# Fitting a nanobody to a bacterial lactonase family protein

The surface this nanobody covers on its target, a bacterial lactonase family protein, is built from short strands and the loops between them. The strands display leucines and valines, while the loops and strand ends add prolines, glycines and charged side chains.

Target sequence: MTISDADARPRAVLGYLPDGTTNLVFADAQGTSRAVVGVEPDGSTHALFSDRAGKIRTLVGVGADGVPSVSVLNENQGGGSPEAP

Starting nanobody: QVQLVESGGGLVQAGGSLRLSCAASGSDQDIHYMGWYRQAPGKQRELVAAIRYTGRTNYADSVKGRFTLSRDNAKNTVYLQMNSLKPEDTAVYYCNVQLLYDYWGQGTQVTVSS

Structure prediction before any mutation:
Amino acid sequence: MTISDADARPRAVLGYLPDGTTNLVFADAQGTSRAVVGVEPDGSTHALFSDRAGKIRTLVGVGADGVPSVSVLNENQGGGSPEAP
Amino acid sequence: QVQLVESGGGLVQAGGSLRLSCAASGSDQDIHYMGWYRQAPGKQRELVAAIRYTGRTNYADSVKGRFTLSRDNAKNTVYLQMNSLKPEDTAVYYCNVQLLYDYWGQGTQVTVSS
């Protein structure tokens, strides 16, 4: 399911990924993915928030084991490992 | 515009090893999902292994213990190390990544002869 703006740009996409993940992706008007919220096949959850350059800055989730995590990342460190709260 | 470059496929004897790589280029965006799927002739495309931005991995039961997925987030690249290959692993292997939509590579052939 895709929600588009008046210029037919996709702004929200609700998907079922091939691995069984269900998530909702929000894009800005420039087509950059800014927010993702979803559930993985093992039941773990994720929420990702990115800056306008598409670099992930906040990563929140709860693992299938029930362990929560929150990570705050630098714009040039978007490939780093998240740290548990 | 995201482009996926797959490499590492080929012909190998049963019991051998191959390493596949998939590099995502053409975008500075971080990719939270990268994975490998395969399709053998006459069969449906199936998940092989996927990795999240968190490092979390998922493997198909048929490859657990034999295949290892790893990720270099700085290069937006995912690697699939395939050990103890069997003829049943013969397929076209496709890289898949998600941004707003999911994107697919063109596929790389892996052939395992007995």
């Amino acid at each position: 399911m895709t929600i588009s703006d008046a210029d037919a740009r996709p702004r929200a996409v609700l998907g079922y990924l091939p691995d069984g993940t269900t998530n909702l992706v929000f894009a800005d008007a420039q087509g950059t993915s800014r927010a993702v919220v979803g559930v993985e096949p093992d039941g773990s959850t994720h929420a990702l928030f990115s800056d306008r350059a598409g670099k992930i800055r906040t990563l929140v989730g709860v693992g299938a084991d029930g362990v929560p995590s929150v990570s705050v990342l630098n714009e040039n460190q978007g490939g780093g490992s998240p740290e548990a709260p | 515009q995201v482009q996926l470059v797959e490499s590492g496929g080929g012909l190998v004897q049963a019991g051998g090893s191959l390493r596949l790589s998939c590099a995502a280029s053409g975008s500075d965006q971080d990719i939270h999902y990268m994975g490998w799927y395969r399709q053998a002739p006459g069969k449906q495309r199936e998940l092989v292994a996927a990795i999240r931005y968190t490092g979390r991995t998922n493997y198909a039961d048929s490859v657990k213990g034999r295949f290892t997925l790893s990720r270099d987030n700085a290069k937006n690249t995912v690697y699939l190390q395939m050990n103890s290959l069997k003829p049943e692993d013969t397929a076209v292997y496709y890289c898949n990544v998600q941004l707003l939509y999911d994107y697919w590579g063109q596929g790389t052939q892996v052939t395992v002869s007995s």

Residues are numbered sequentially along each chain, without an antibody numbering scheme. All structures and binding changes here are computational predictions, and none has been measured.

The nanobody's CDR1 loop lies along the target's Gly54 to Ile56, CDR2 reaches Glu40 and Leu73, and CDR3 covers Pro10, Val13 and Val25. Each candidate carries mutations in the nanobody and is compared with the baseline, the best design so far.

1. Mutating aspartate 28 to glutamine in CDR1 is predicted to be neutral. Both residues hydrogen bond to the target's Lys55 through their backbone, which may be why the negative charge is dispensable. The starting design remains the baseline.

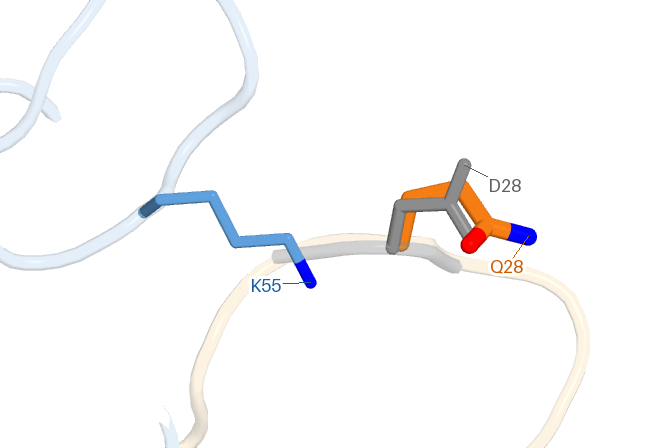
Aspartate 28 to glutamine beside Lys55, with the old side chain in gray, the new one in orange and target residues in blue. Only one of the repeated predictions is pictured each time, with dashes for its possible hydrogen bonds; the discussion ignores those that don't recur across predictions.

2. Tyrosine 53 to asparagine, in CDR2, ranks about level with the baseline and is not kept. The tyrosine rests against the target's Ile56, Leu73 and Gly78 and hydrogen bonds to the backbone of Gly78 and Gly79. Asparagine retains only the Ile56 contact, so the contacts do not readily explain the tie.

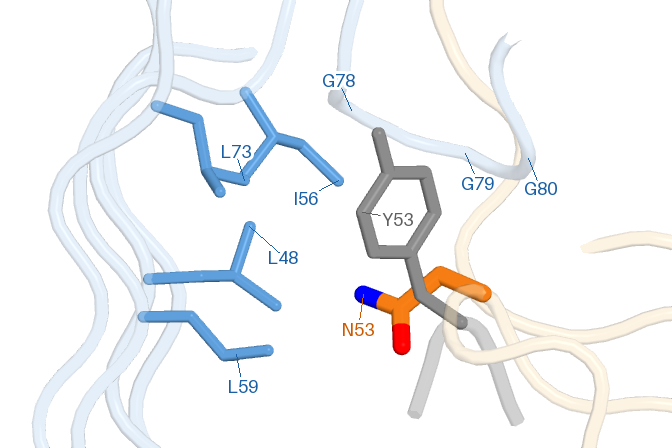
Tyrosine 53 to asparagine, with the target's Ile56, Leu73, Gly78 and Gly79.

3. Combining aspartate 28 to glutamate, aspartate 30 to glycine and leucine 100 to glycine is predicted to diminish binding sharply, and the candidate is dropped. No reliable binding pose emerges. In the baseline, Asp30 hydrogen bonds to the target backbone at Gly54 and Ile56, while Leu100 nestles among the target's Pro10, Val13, Val25 and Ala27. Stripping away these side chains plausibly does the damage, though no single mutation can be blamed.

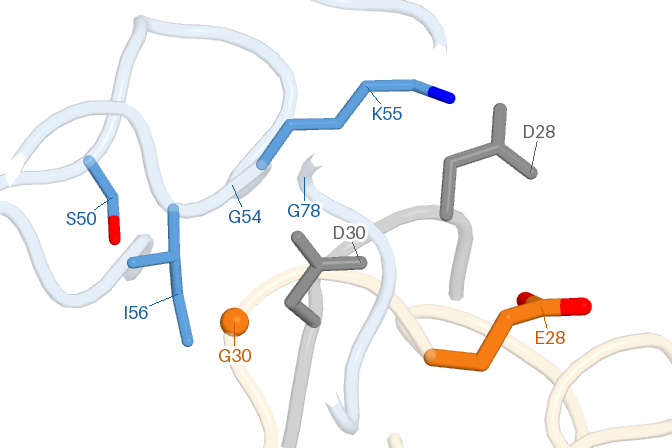
Aspartate 30 to glycine and aspartate 28 to glutamate, near the target's Gly54, Lys55 and Ile56.

4. Tyrosine 53 to tryptophan, leucine 99 to phenylalanine and tyrosine 101 to threonine together leave the ranking essentially unchanged. Tryptophan covers the target's Ile56, Gly78 and Gly79 without the tyrosine's hydrogen bonds. In CDR3, Phe99 gains a backbone hydrogen bond to the target's Ser33, while Thr101 lets go of Pro10 and Val13. Gains and losses may cancel, and the baseline stands.

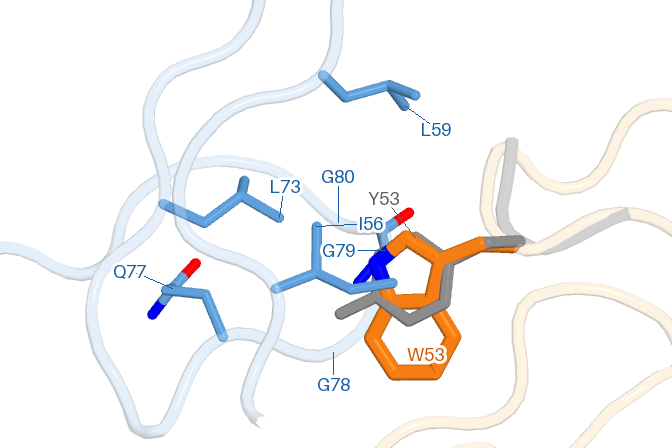
Tyrosine 53 to tryptophan, with the target's Ile56, Leu73, Gly78 and Gly79.

5. The next candidate carries arginine 52 to glycine, arginine 56 to methionine and tyrosine 101 to asparagine, and is predicted to be neutral. Arg52 gives up salt bridges to the target's Asp19 and Glu40, Arg56 loses its own to Glu40, and Asn101 only grazes Val13. The nanobody's Tyr53 moves from the target's Ile56 onto Leu17, Thr21 and Glu40, perhaps compensating. None of these mutations is adopted.

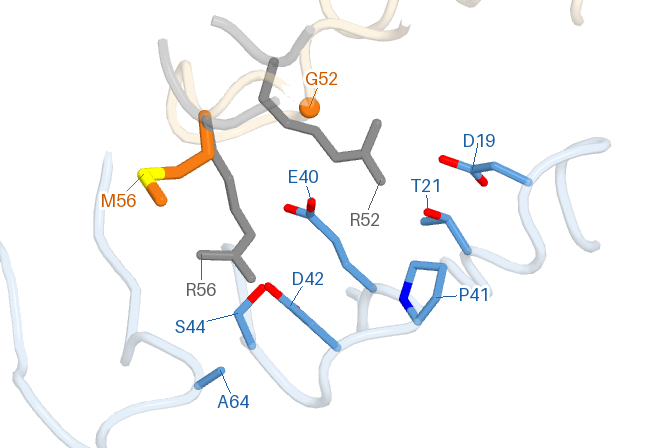
Arginine 52 to glycine and arginine 56 to methionine, facing the target's Asp19, Thr21 and Glu40.

6. On its own, leucine 99 to phenylalanine ranks no better or worse. Either side chain merely brushes the target's Val25 and Ser33, so the larger ring seems to find little to bury. Leucine stays.

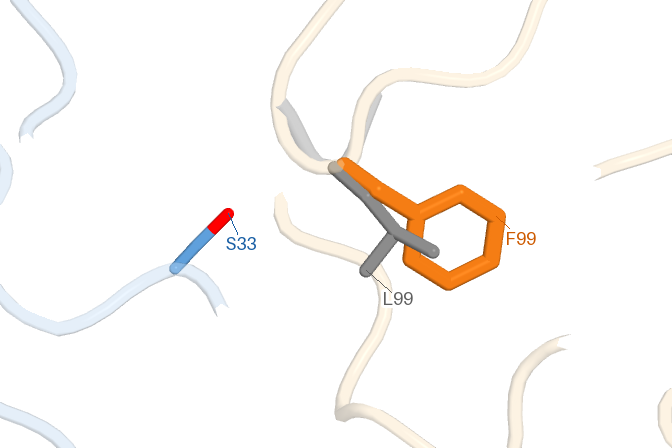
Leucine 99 to phenylalanine beside the target's Ser33.

7. Tyrosine 33 to arginine, in CDR1, makes no clear difference to predicted binding and is set aside. Tyrosine lies against the target's Leu17 and Asp19, and arginine keeps Leu17 while forming a salt bridge with Asp19. The nanobody's Arg52 already pairs with that aspartate and now loses its hydrogen bond to the target's Thr21, so the extra charge may add little.

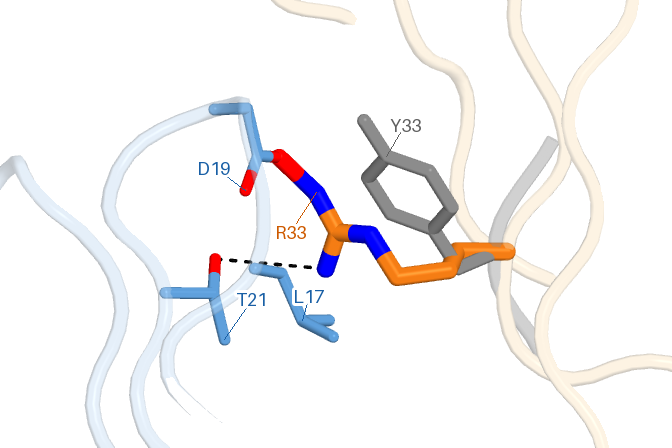
Tyrosine 33 to arginine, with the target's Leu17, Asp19 and Thr21.

8. Changing tyrosine 101 to aspartate is predicted to be neutral, leaving the baseline as it is. The ring sits on the target's Pro10 and Val13, which aspartate scarcely reaches. That contact appears to contribute little.

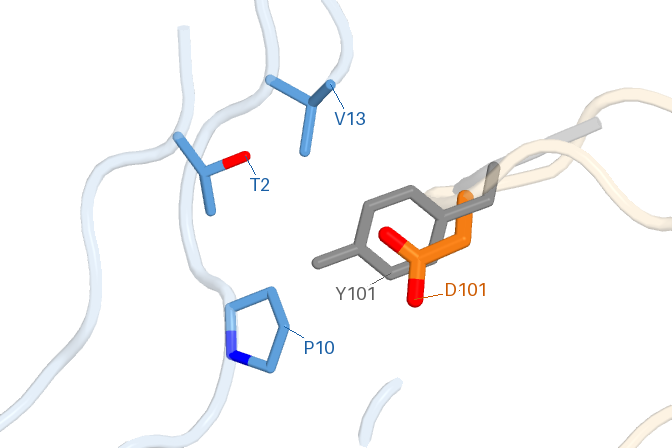
Tyrosine 101 to aspartate, near the target's Thr2, Pro10 and Val13.

9. Glutamine 29 to glutamate, tyrosine 53 to phenylalanine and aspartate 102 to glycine are together predicted to boost binding. Glu29 keeps the glutamine's contacts with the target's Thr32, Gly54 and Ser33 backbone, and adds a hydrogen bond to the Ser33 side chain. Phe53 lacks the tyrosine's hydrogen-bonding hydroxyl and settles among the target's nonpolar Ile56, Leu59 and Leu73. Gly102 gives up only a faint touch on Leu17 and Pro18. The credit cannot be divided, and all three mutations enter the new baseline.

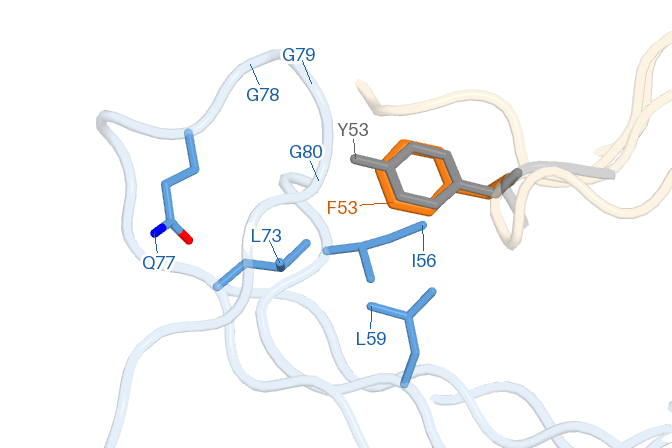
Tyrosine 53 to phenylalanine, with the target's Ile56, Leu59 and Leu73.

10. A candidate with aspartate 28 to serine, asparagine 96 to phenylalanine and leucine 99 to threonine ranks about the same and is not taken forward. Ser28 preserves the backbone bond to the target's Lys55, and Thr99 remains marginal. Phe96 lies against the target's Leu17 and Pro18, where asparagine only skimmed Pro18, but the added contact brings no net gain in this combination.

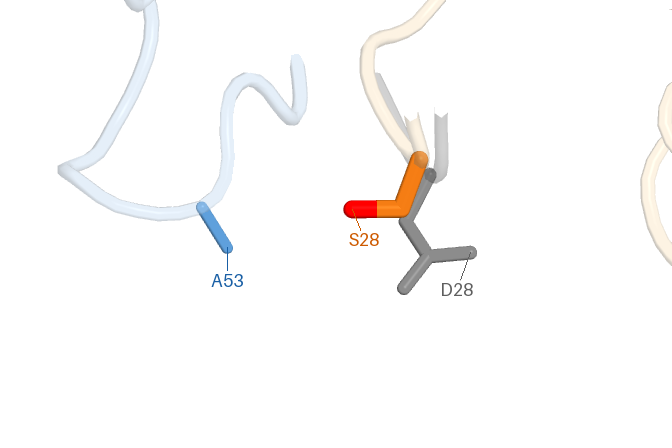
Aspartate 28 to serine near the target's Ala53.

11. Arginine 56 to lysine, in CDR2, is predicted to be neutral. Arginine forms a salt bridge with the target's Glu40 and leans on Ser44. Lysine pairs with both Glu40 and Asp42 and hydrogen bonds to Ser44. The charges are well matched, yet the ranking does not reward it, and the baseline keeps arginine.

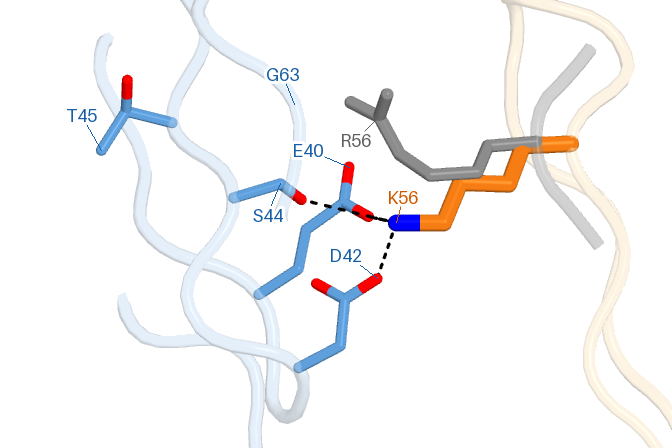
Arginine 56 to lysine, with the target's Glu40, Asp42 and Ser44.

12. Tyrosine 33 to methionine ranks better and joins the baseline. Both side chains rest against the target's Asp19, so the contacts do not explain the gain. A slimmer, flexible side chain may fit more easily here, although arginine's earlier tie suggests flexibility alone is not enough.

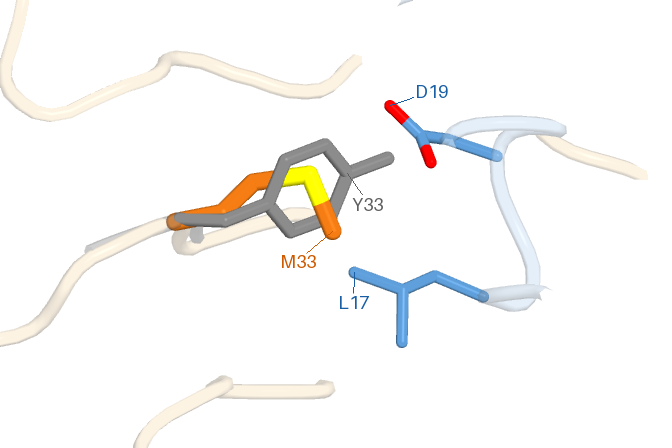
Tyrosine 33 to methionine beside the target's Leu17 and Asp19.

13. Glutamate 29 to lysine, phenylalanine 53 to serine and threonine 54 to leucine together rank far worse, and the baseline holds. Lys29 loses the hydrogen bonds to the target's Ser33. Ser53 leaves the hydrophobic patch around Ile56 and Leu73 for Glu40, His46 and Leu48, while Leu54 spreads from Leu59 onto His46 and Gly61. The whole nanobody shifts, breaking Arg56's salt bridge to the target's Glu40. Since asparagine was tolerated at position 53, losing the ring may not be the whole cause.

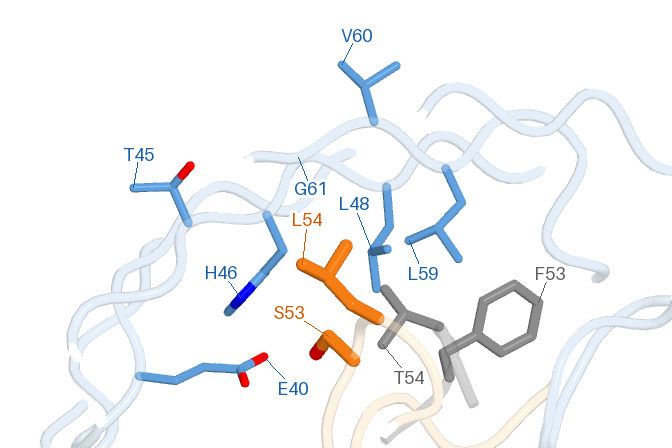
Phenylalanine 53 to serine and threonine 54 to leucine near the target's Glu40, His46, Leu48 and Leu59, with the old binder laid onto the new pose.

14. Threonine 54 to serine is predicted to be deleterious, so threonine stays. It sits against the target's Leu59, which serine hardly touches. The two differ by just a methyl group, suggesting that this small nonpolar piece matters beside the leucine.

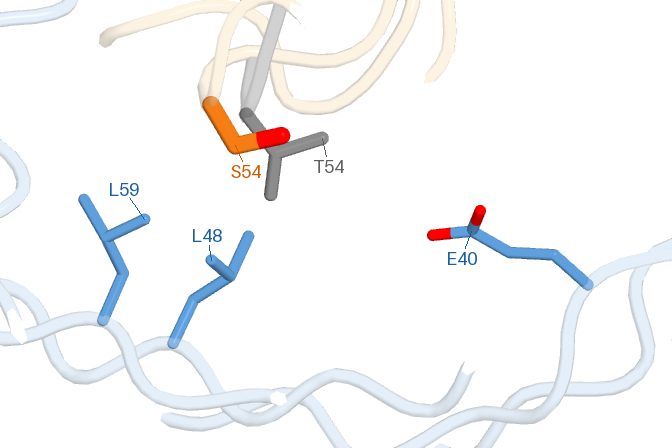
Threonine 54 to serine, with the target's Glu40, Leu48 and Leu59.

15. With isoleucine 51 to glutamate, tyrosine 59 to glutamate and tyrosine 101 to aspartate, predicted binding falls steeply and the candidate is discarded. It cannot be placed on the target with confidence. The nanobody's Ile51 and Tyr59 had no lasting target contact, and Asp101 alone was neutral on an earlier baseline. The glutamates may disturb the fold around CDR2, or the added negative charge may be repelled by the target's acidic residues.

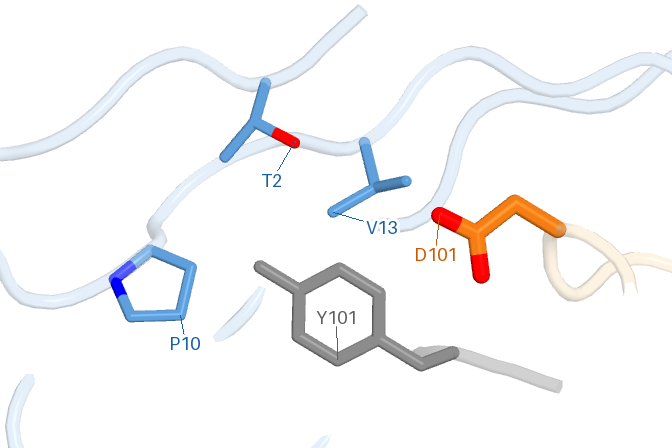
Tyrosine 101 to aspartate near the target's Thr2, Pro10 and Val13, with the variant laid onto the earlier design's pose.

16. Arginine 56 to lysine, now on the baseline containing Met33, is predicted to be beneficial and is kept. As before, lysine extends the pairing from the target's Glu40 to Asp42 and hydrogen bonds to Ser44. Elsewhere, the nanobody's His32 and Thr54 lose contact with the target's Val36 and Leu59, respectively. Lysine's own contacts do not explain why it helps only this time, so the benefit may depend on the surrounding sequence.

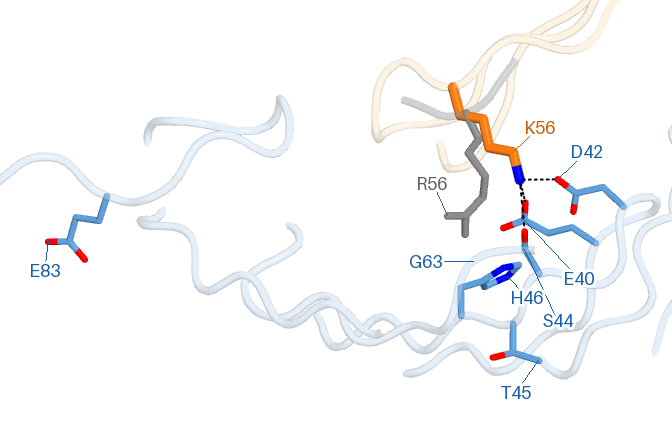
Arginine 56 to lysine, with the target's Glu40, Asp42, Ser44 and His46.

This candidate is the best overall. It carries Glu29, Met33, Phe53, Lys56 and Gly102, ranks far better than the starting nanobody, and has a confidently predicted interface.

Final nanobody: QVQLVESGGGLVQAGGSLRLSCAASGSDEDIHMMGWYRQAPGKQRELVAAIRFTGKTNYADSVKGRFTLSRDNAKNTVYLQMNSLKPEDTAVYYCNVQLLYGYWGQGTQVTVSS

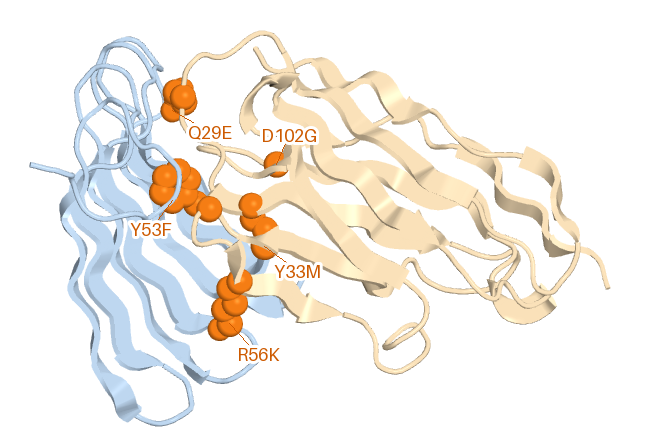
The final complex, with the target in pale blue, the nanobody in pale orange and the side chains that differ from the start as orange spheres.

For this target, the predictions favor hydrophobic side chains on the strands and polar partners around them. The nanobody's Leu100 covers the target's Pro10, Val13, Val25 and Ala27, while Phe53, with threonine beside it at 54, fills the patch at Ile56, Leu59 and Leu73. In CDR1, Glu29 hydrogen bonds to the target's Ser33, and Asp30 holds the stretch from Gly54 to Ile56. The support for positions 29, 30 and 100 comes only from contacts and combined mutations.

Around the target's acidic Asp19, Glu40 and Asp42, the favored arrangement is methionine at nanobody position 33, arginine at 52 and lysine at 56, although one candidate tied without either positive charge. Framework residues Tyr37 and Trp104 cover the target's Pro18, and positions 28, 99 and 101 tolerate several side chains. The predictions argue against trimming Thr54 to serine, and against the combinations that put glycines at 30 and 100, remodel 29, 53 and 54 at once, or add acidic residues at 51, 59 and 101.